Substitutions in a minibinder against a bacterial PadR-domain protein

The target was a bacterial transcription regulator PadR N-terminal domain-containing protein.

Target sequence: MVTGGAYDKLELELRRGVVVLAALSQLHTARYGYELRQSLTENGMPIEEGTLYPLLRRLETQGVLTSEWRTDGGPPRRYYVLSADGRELYERLTNAWHGLNDTMDLLLKGGERHEP

Starting binder sequence: MGIREMFEDLVRRYPDNRAILEKNYALAVLSEESARIFEQSYRDLISAPVKEYEAGEIMAYYLDELRKAAAQ

Here is the predicted structure of the unmutated complex.
């Protein structure tokens, strides 16, 4: 018998496949971590700080994001935004997502129709 | 409030960030300039509703500022 805890873990695994694309979709304008996390939550993709902040640092190291410190109008905040390479990657990943979505639609429907 | 009390308050607020706070505090006691930088970090850290990761980012910013002050 599958418990509710098993469902939660498997759903999280499913979401991990798209979390990078979701984060990139919100970084066409510069945002700091709190704003980004809030935007993701508002759009139905909640994410823990312990997942989001390491992801942002890795994406910057890979050249997908750039960042700068801003100190005007409050505490210092590190703002992230898509680099030029990151915008290109985002477009390629968006296309890959649409292709994957089409493929999954076929697989899920084919499974229902062809399995006794 | 002195910088010692500020340090103790920040450890209570952000216990997972104790290690970096200790580095910042050790530099803060070296001069009046360093103490002013630490005091500014305190004001920033208590004025925003931040969680442990965001607080750590702010503390890292101020560690760099404190190191610059100590190197002068």
């Amino acid at each position: 018998m599958v418990t509710g805890g098993a469902y939660d873990k498997l759903e999280l695994e499913l979401r991990r496949g798209v979390v990078v694309l979701a984060a990139l979709s919100q970084l066409h304008t510069a945002r700091y971590g709190y704003e980004l996390r809030q935007s993701l939550t508002e759009n139905g993709m909640p994410i823990e700080e312990g997942t989001l902040y390491p992801l942002l640092r890795r994406l910057e190291t890979q050249g997908v994001l750039t960042s700068e410190w801003r100190t005007d109008g409050g505490p210092p905040r590190r703002y992230y935004v898509l680099s030029a390479d990151g915008r290109e990657l985002y477009e390629r990943l968006t296309n890959a997502w649409h292709g994957l979505n089409d493929t999954m639609d076929l697989l899920l429907k084919g499974g229902e129709r062809h399995e006794p | 409030m002195g910088i010692r009390e500020m340090f103790e308050d920040l450890v209570r607020r952000y216990p997972d960030n104790r290690a970096i706070l200790e580095k910042n505090y050790a530099l803060a006691v070296l001069s009046e300039e360093s103490a002013r930088i630490f005091e500014q970090s305190y004001r920033d850290l208590i004025s925003a509703p931040v969680k442990e990761y965001e607080a750590g980012e702010i503390m890292a910013y101020y560690l760099d500022e404190l190191r610059k002050a100590a190197a002068q």

Binding was never measured, and all structures and outcomes described here are computational predictions.

Design 1. The predicted binding outcome for Ser47Glu/Tyr61Leu, with the starting binder as the incumbent, was a large loss. Binder Ser47, in helix 3, had only grazed target Pro75, whereas binder Tyr61, in helix 4, had rested against target Trp69, Thr71 and Pro76. The variant could not be placed reliably on the target. Loss of the aromatic ring seemed the likelier cause, although the two substitutions were not separated.

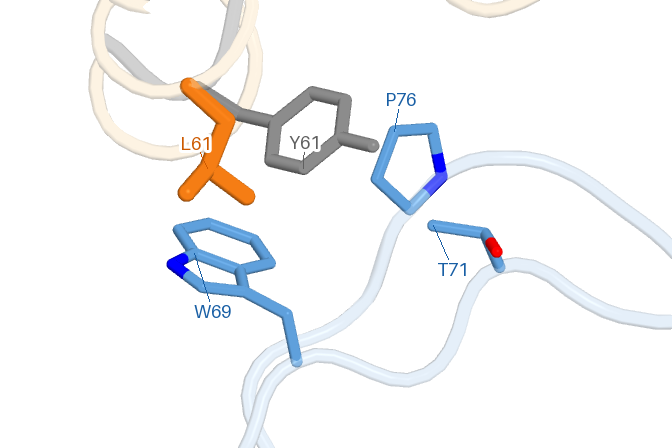
Tyr61Leu overlaid on the earlier design's pose, with the old side chain in gray, the new one in orange and target Trp69, Thr71 and Pro76 in blue. Dashes in these pictures mark polar contacts in a single prediction; some don't hold up in repeat predictions, and the text doesn't count them.

Design 2. Leu30Arg/Glu54Gln was expected to come out far behind the incumbent if tested. Binder Leu30, in helix 2, had made no consistent contact. Binder Glu54, in helix 4, had lain against target Tyr34 and Tyr53 and hydrogen-bonded to the latter, despite the like charge of target Glu49 nearby. No dependable binding mode emerged, and either substitution could have been responsible.

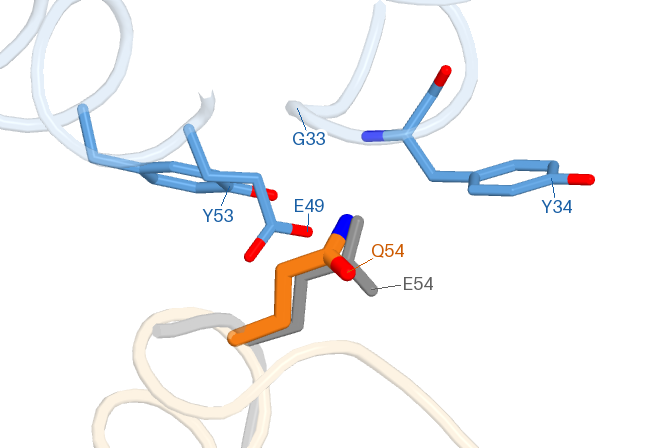
Glu54Gln overlaid on the earlier design's pose, with target Tyr34, Glu49 and Tyr53.

Design 3. Glu54Gln alone produced looser predicted binding than the incumbent. The binder's placement was again uncertain. Glutamine preserved the length of the side chain but removed its charge, suggesting that the carboxylate was worth more beside the target tyrosines than any relief of repulsion from target Glu49. The milder loss implied that Leu30Arg had added to the damage in design 2.

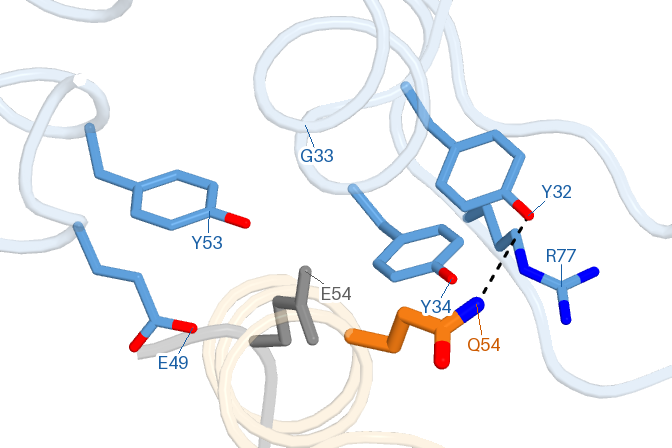
Glu54Gln with target Tyr32, Tyr34, Glu49, Tyr53 and Arg77.

Design 4. For Tyr53Arg/Tyr61Ser, the computed outcome against the incumbent was a large loss. Binder Tyr53, in helix 4, had covered Glu49, Gly50 and Tyr53 on a target helix, while binder Tyr61 had occupied the patch around target Trp69. Removing both rings probably cost substantial packing surface, but the resulting complex was too uncertain to interpret, and the share of each substitution was unknown.

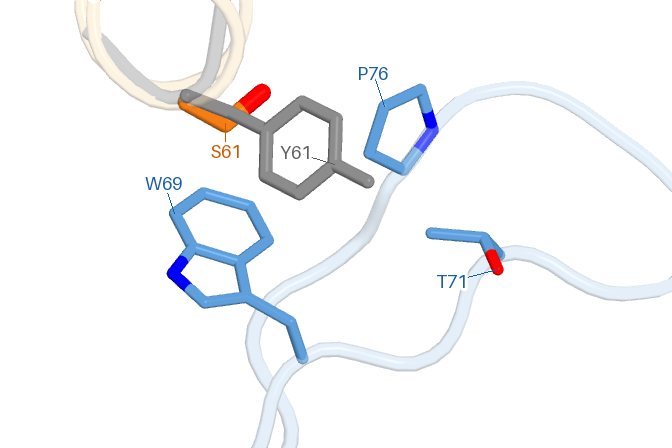
Tyr61Ser overlaid on the earlier design's pose, with target Trp69, Thr71 and Pro76.

Design 5. Ala60Glu was predicted to come out ahead of the incumbent and was carried forward. Binder Ala60, in helix 4, had lacked a stable contact, and the longer glutamate just reached target Arg57. Binder Glu57 meanwhile exchanged its salt bridge to that arginine for a hydrogen bond to target Tyr80. Additional negative charge near a basic part of the target plausibly helped, though the direct contact was marginal.

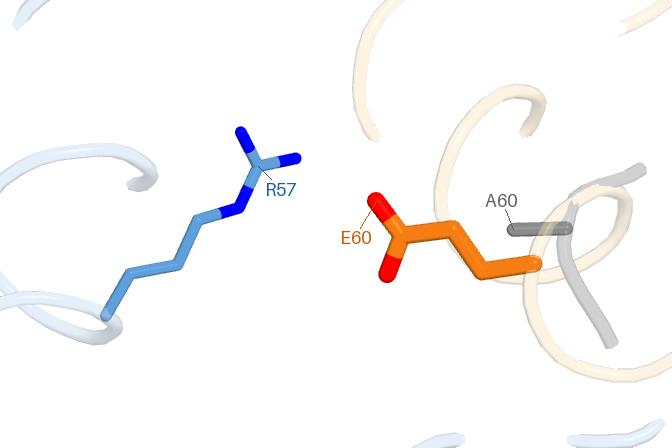
Ala60Glu with target Arg57.

Design 6. Compared with the new incumbent, Asp44Pro gave looser modelled binding. Binder Asp44, in helix 3, had sat against Pro75 and Pro76 in a target loop, and proline maintained neither contact. Proline also lacks the backbone amide hydrogen used in helical hydrogen bonding, so local distortion may have contributed.

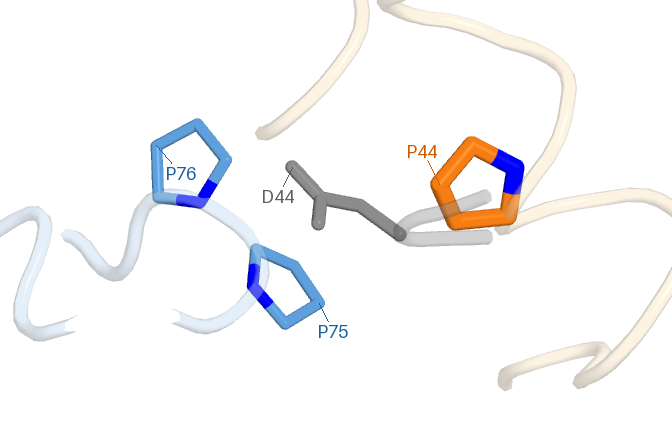
Asp44Pro with target Pro75 and Pro76.

Design 7. The predicted result of Tyr61Gln, relative to the incumbent, was a large loss. Without the tyrosine against target Trp69, Thr71 and Pro76, the binder had no well-defined position. This substitution isolated the importance of binder position 61, where a flexible polar amide apparently could not replace a broad, flat ring.

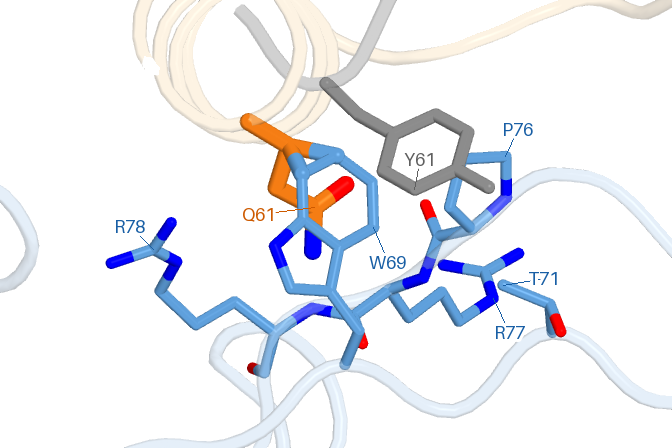
Tyr61Gln with target Trp69, Thr71, Pro76, Arg77 and Arg78.

Design 8. Tyr61Ile was expected to fall far behind the incumbent. The packing on target Trp69, Thr71 and Pro76 again gave way to an unreliable complex. Isoleucine is hydrophobic but short and branched, so hydrophobicity alone seemed insufficient. Aromatic faces commonly pair well with tryptophan and proline rings, which may explain the preference for tyrosine.

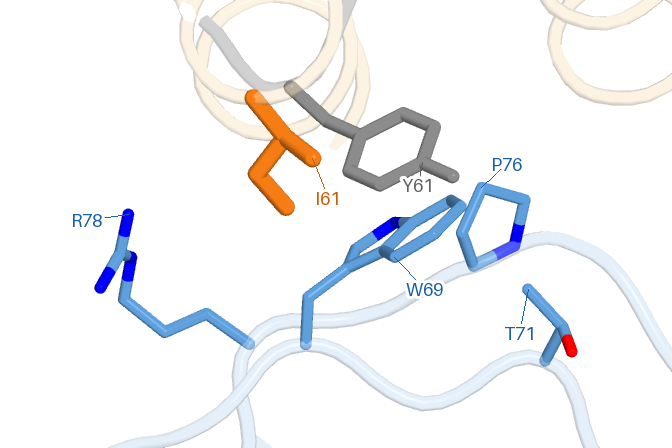
Tyr61Ile with target Trp69, Thr71, Pro76 and Arg78.

Design 9. Tyr61Glu produced much looser predicted binding than the incumbent. No trustworthy arrangement of the two chains was obtained. Although target Arg78 lay nearby, any attraction to it apparently failed to offset losing the ring and bringing a carboxylate to the largely nonpolar surfaces of target Trp69 and Pro76.

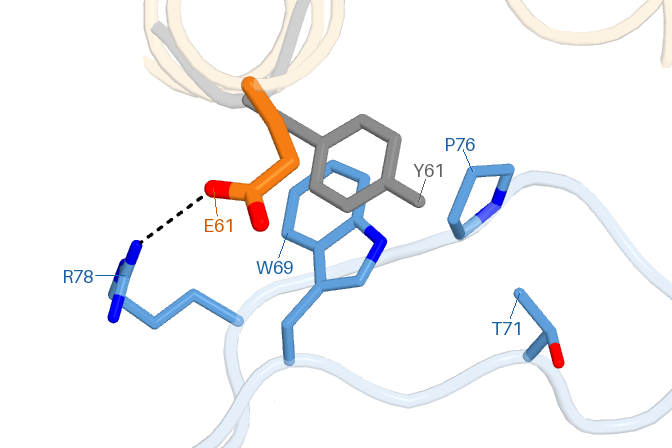
Tyr61Glu with target Trp69, Thr71, Pro76 and Arg78.

Design 10. The computed outcome for Glu54Asp, against the incumbent, was a loss. In the incumbent, binder Glu54 only brushed target Tyr32, Tyr34, Tyr53 and Arg77. Aspartate packed against target Tyr53 and formed a salt bridge with target Arg57, and the binder shifted. Binder Glu52 gained packing on target Tyr34 and a salt bridge to target Arg77, while binder Tyr53 left target Glu49 and met Pro75. Binder Asp44 lost target Pro76, and binder Lys51 lost target Glu49. The shorter acid seemed to favor a different, poorer fit despite the new salt bridges.

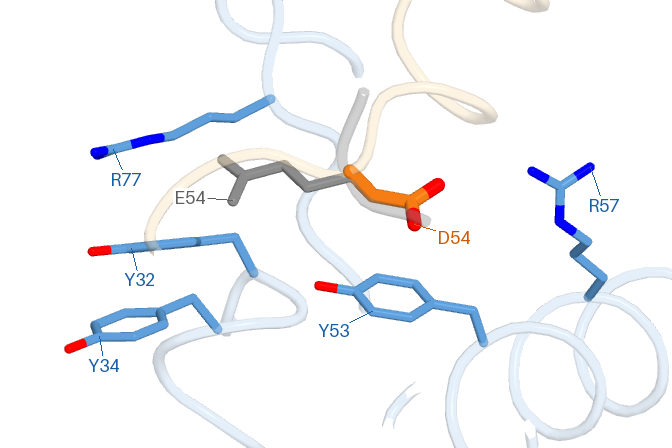
Glu54Asp with target Tyr32, Tyr34, Tyr53, Arg57 and Arg77.

Design 11. Asp44Ala/Tyr61Ala was predicted to trail the incumbent by a wide margin. Both binder side chains had leaned on target Pro76, with Asp44 also reaching target Pro75 and Tyr61 reaching target Trp69 and Thr71. Trimming them to methyl groups left the binding mode unresolved. Earlier designs suggested that losing the tyrosine would have been enough, so the effect of Asp44Ala could not be judged.

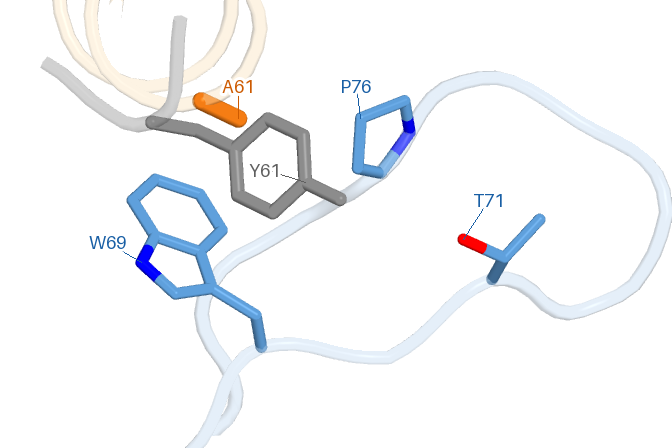
Tyr61Ala with target Trp69, Thr71 and Pro76.

Design 12. Ile58Tyr gave looser modelled binding than the incumbent. Binder Ile58, in helix 4, had contacted target Pro75 and Pro76. Tyrosine retained only Pro75, and binder Asp44 also lost its contact with target Pro76. The larger ring may have kept this target loop from seating closely against the binder.

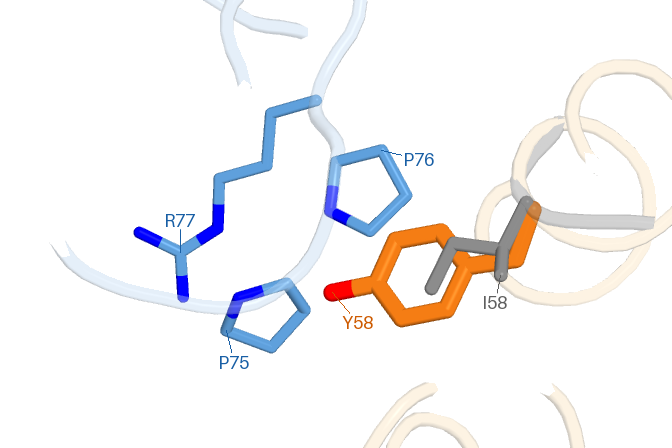
Ile58Tyr with target Pro75, Pro76 and Arg77.

Design 13. For Lys51Ser/Asp64Ile, the predicted outcome was a large gain over the incumbent, and both substitutions were retained. Lys51, in a binder loop, had packed against target Glu49, and serine formed a hydrogen bond to it instead. In helix 4, binder Asp64 had made no persistent contact, whereas isoleucine lightly touched target Trp69. Binder Glu60 also settled against that tryptophan, while binder Tyr53 lost a contact with target Pro54 and binder Glu57 lost its hydrogen bond to target Tyr80. The new hydrogen bond, a less polar neighbor for the tryptophan, or both could have accounted for the gain.

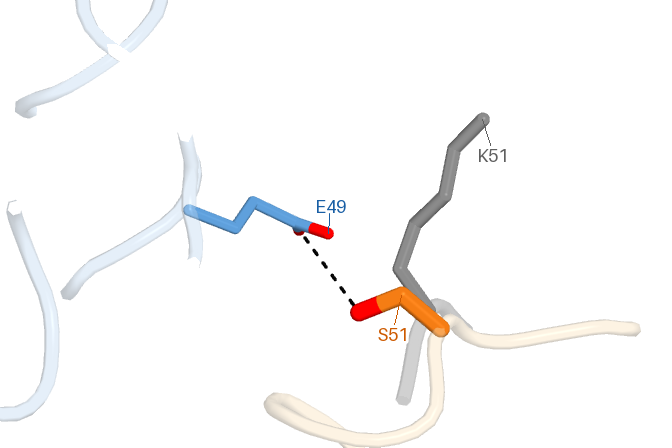
Lys51Ser with target Glu49.

Design 14. Val50Phe was expected to finish ahead of the incumbent and replaced it. Val50, in the same binder loop, had not engaged the target consistently, but phenylalanine lay against target Pro75 and Arg77. Its greater reach and flat face, suited to both a proline ring and an arginine side chain, probably extended the interface.

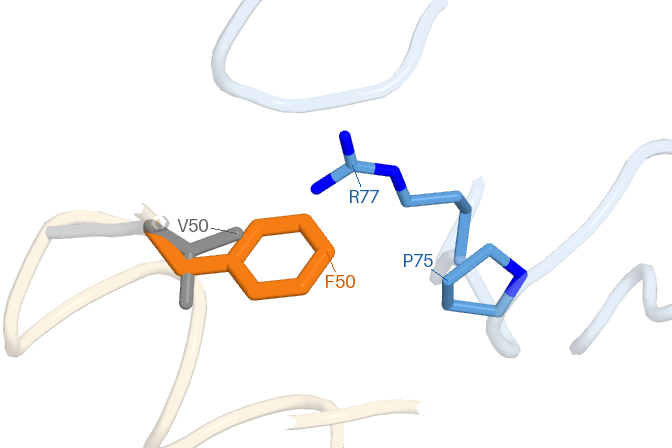
Val50Phe with target Pro75 and Arg77.

Design 15. Glu54Gln, made in this new incumbent, produced much looser predicted binding. Binder Glu54 had by now formed a salt bridge with target Arg77, while lying against target Tyr34 and near Glu49. Glutamine instead contacted target Thr71 and Pro76, and binder Phe50 lost target Arg77. The charge may have helped hold that arginine where the phenylalanine could meet it.

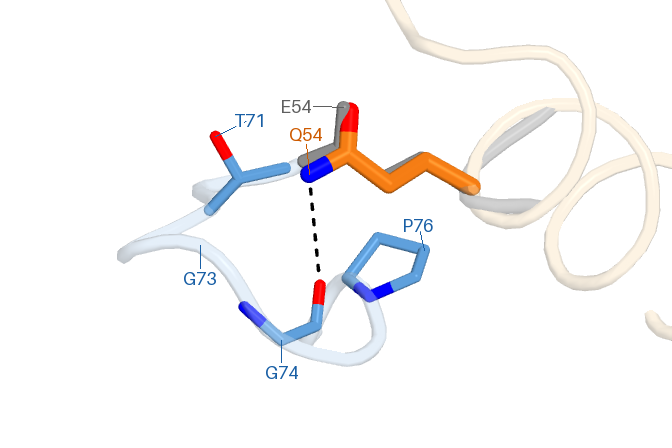
Glu54Gln with the old binder overlaid on the new pose, showing target Thr71, Gly73, Gly74 and Pro76.

Design 16. The computed outcome for Glu54Lys, with the incumbent as the comparison, was a large loss. Lysine kept the contact with target Tyr34 but not the salt bridge to target Arg77. Binder Phe50 again lost that arginine, while binder Glu57 gained a contact with target Arg78. A positive charge might have complemented target Glu49, but pairing with the arginine appeared to matter more.

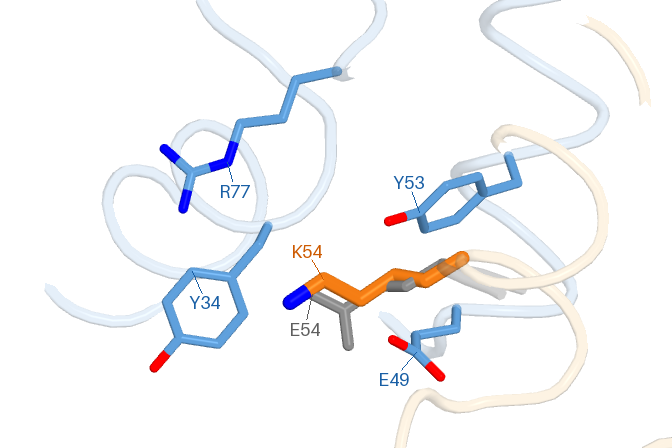
Glu54Lys with target Tyr34, Glu49, Tyr53 and Arg77.

Design 17. Ile20Met/Glu54Gln was predicted to come out about level with the incumbent, which was kept. Neither residue at binder position 20, in helix 2, engaged the target steadily, and binder Gln54 only skimmed target Tyr34, Glu49 and Tyr53. Binder Phe50 lost target Arg77, binder Glu57 traded target Tyr53 for Arg78, and binder Ile64 packed against target Trp69. These contacts did not clearly explain why Ile20Met offset the large loss seen with Glu54Gln alone.

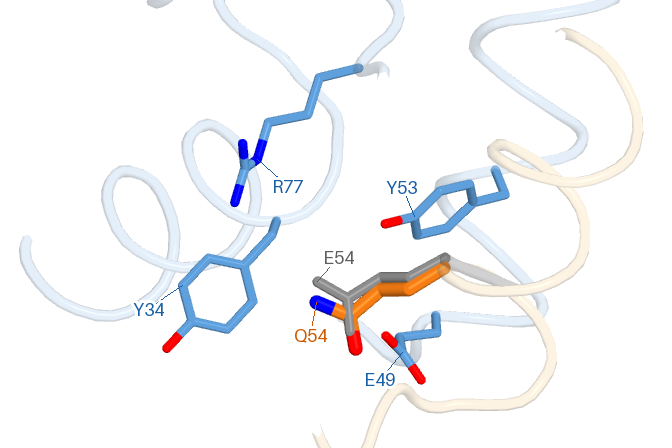
Glu54Gln with target Tyr34, Glu49, Tyr53 and Arg77.

Design 14 was the best overall. It carried Val50Phe/Lys51Ser/Ala60Glu/Asp64Ile, had a confidently modelled interface and was predicted to bind far better than the starting binder.

Final binder sequence: MGIREMFEDLVRRYPDNRAILEKNYALAVLSEESARIFEQSYRDLISAPFSEYEAGEIMEYYLIELRKAAAQ

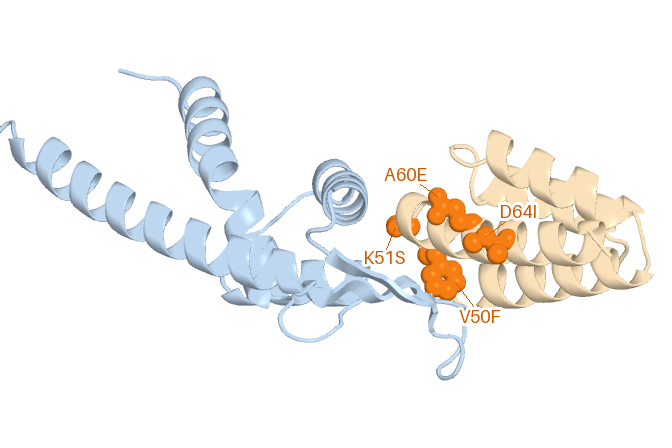
The final complex, with the target in pale blue, the binder in pale orange and side chains that differ from the start as orange spheres.

The predictions favored an interface carried by binder helix 4 and the loop before it. The clearest preference was for tyrosine at binder position 61, against target Trp69, Thr71 and Pro76. Every replacement design fared far worse, although no other aromatic residue was tried there. Binder Tyr53 covered target Glu49, Gly50 and Tyr53, but was never substituted alone. Around target Pro75, the favored binder residues were an aromatic Phe50, a compact hydrophobic Ile58 and Asp44.

Acidic side chains were favored opposite the target's arginines. In the final model, binder Glu60 formed salt bridges with target Arg57 and Arg78 and packed against target Trp69, while binder Glu54 paired with target Arg77. Both length and charge seemed useful at binder position 54, although glutamine was tolerated alongside Ile20Met. A small hydrogen-bonding Ser51 facing target Glu49 and a nonpolar Ile64 near target Trp69 were favored as a pair. In the binder, the predictions argued against removing the ring at position 61, placing proline at 44 or tyrosine at 58, and shortening Glu54, reversing its charge or neutralizing it without another change.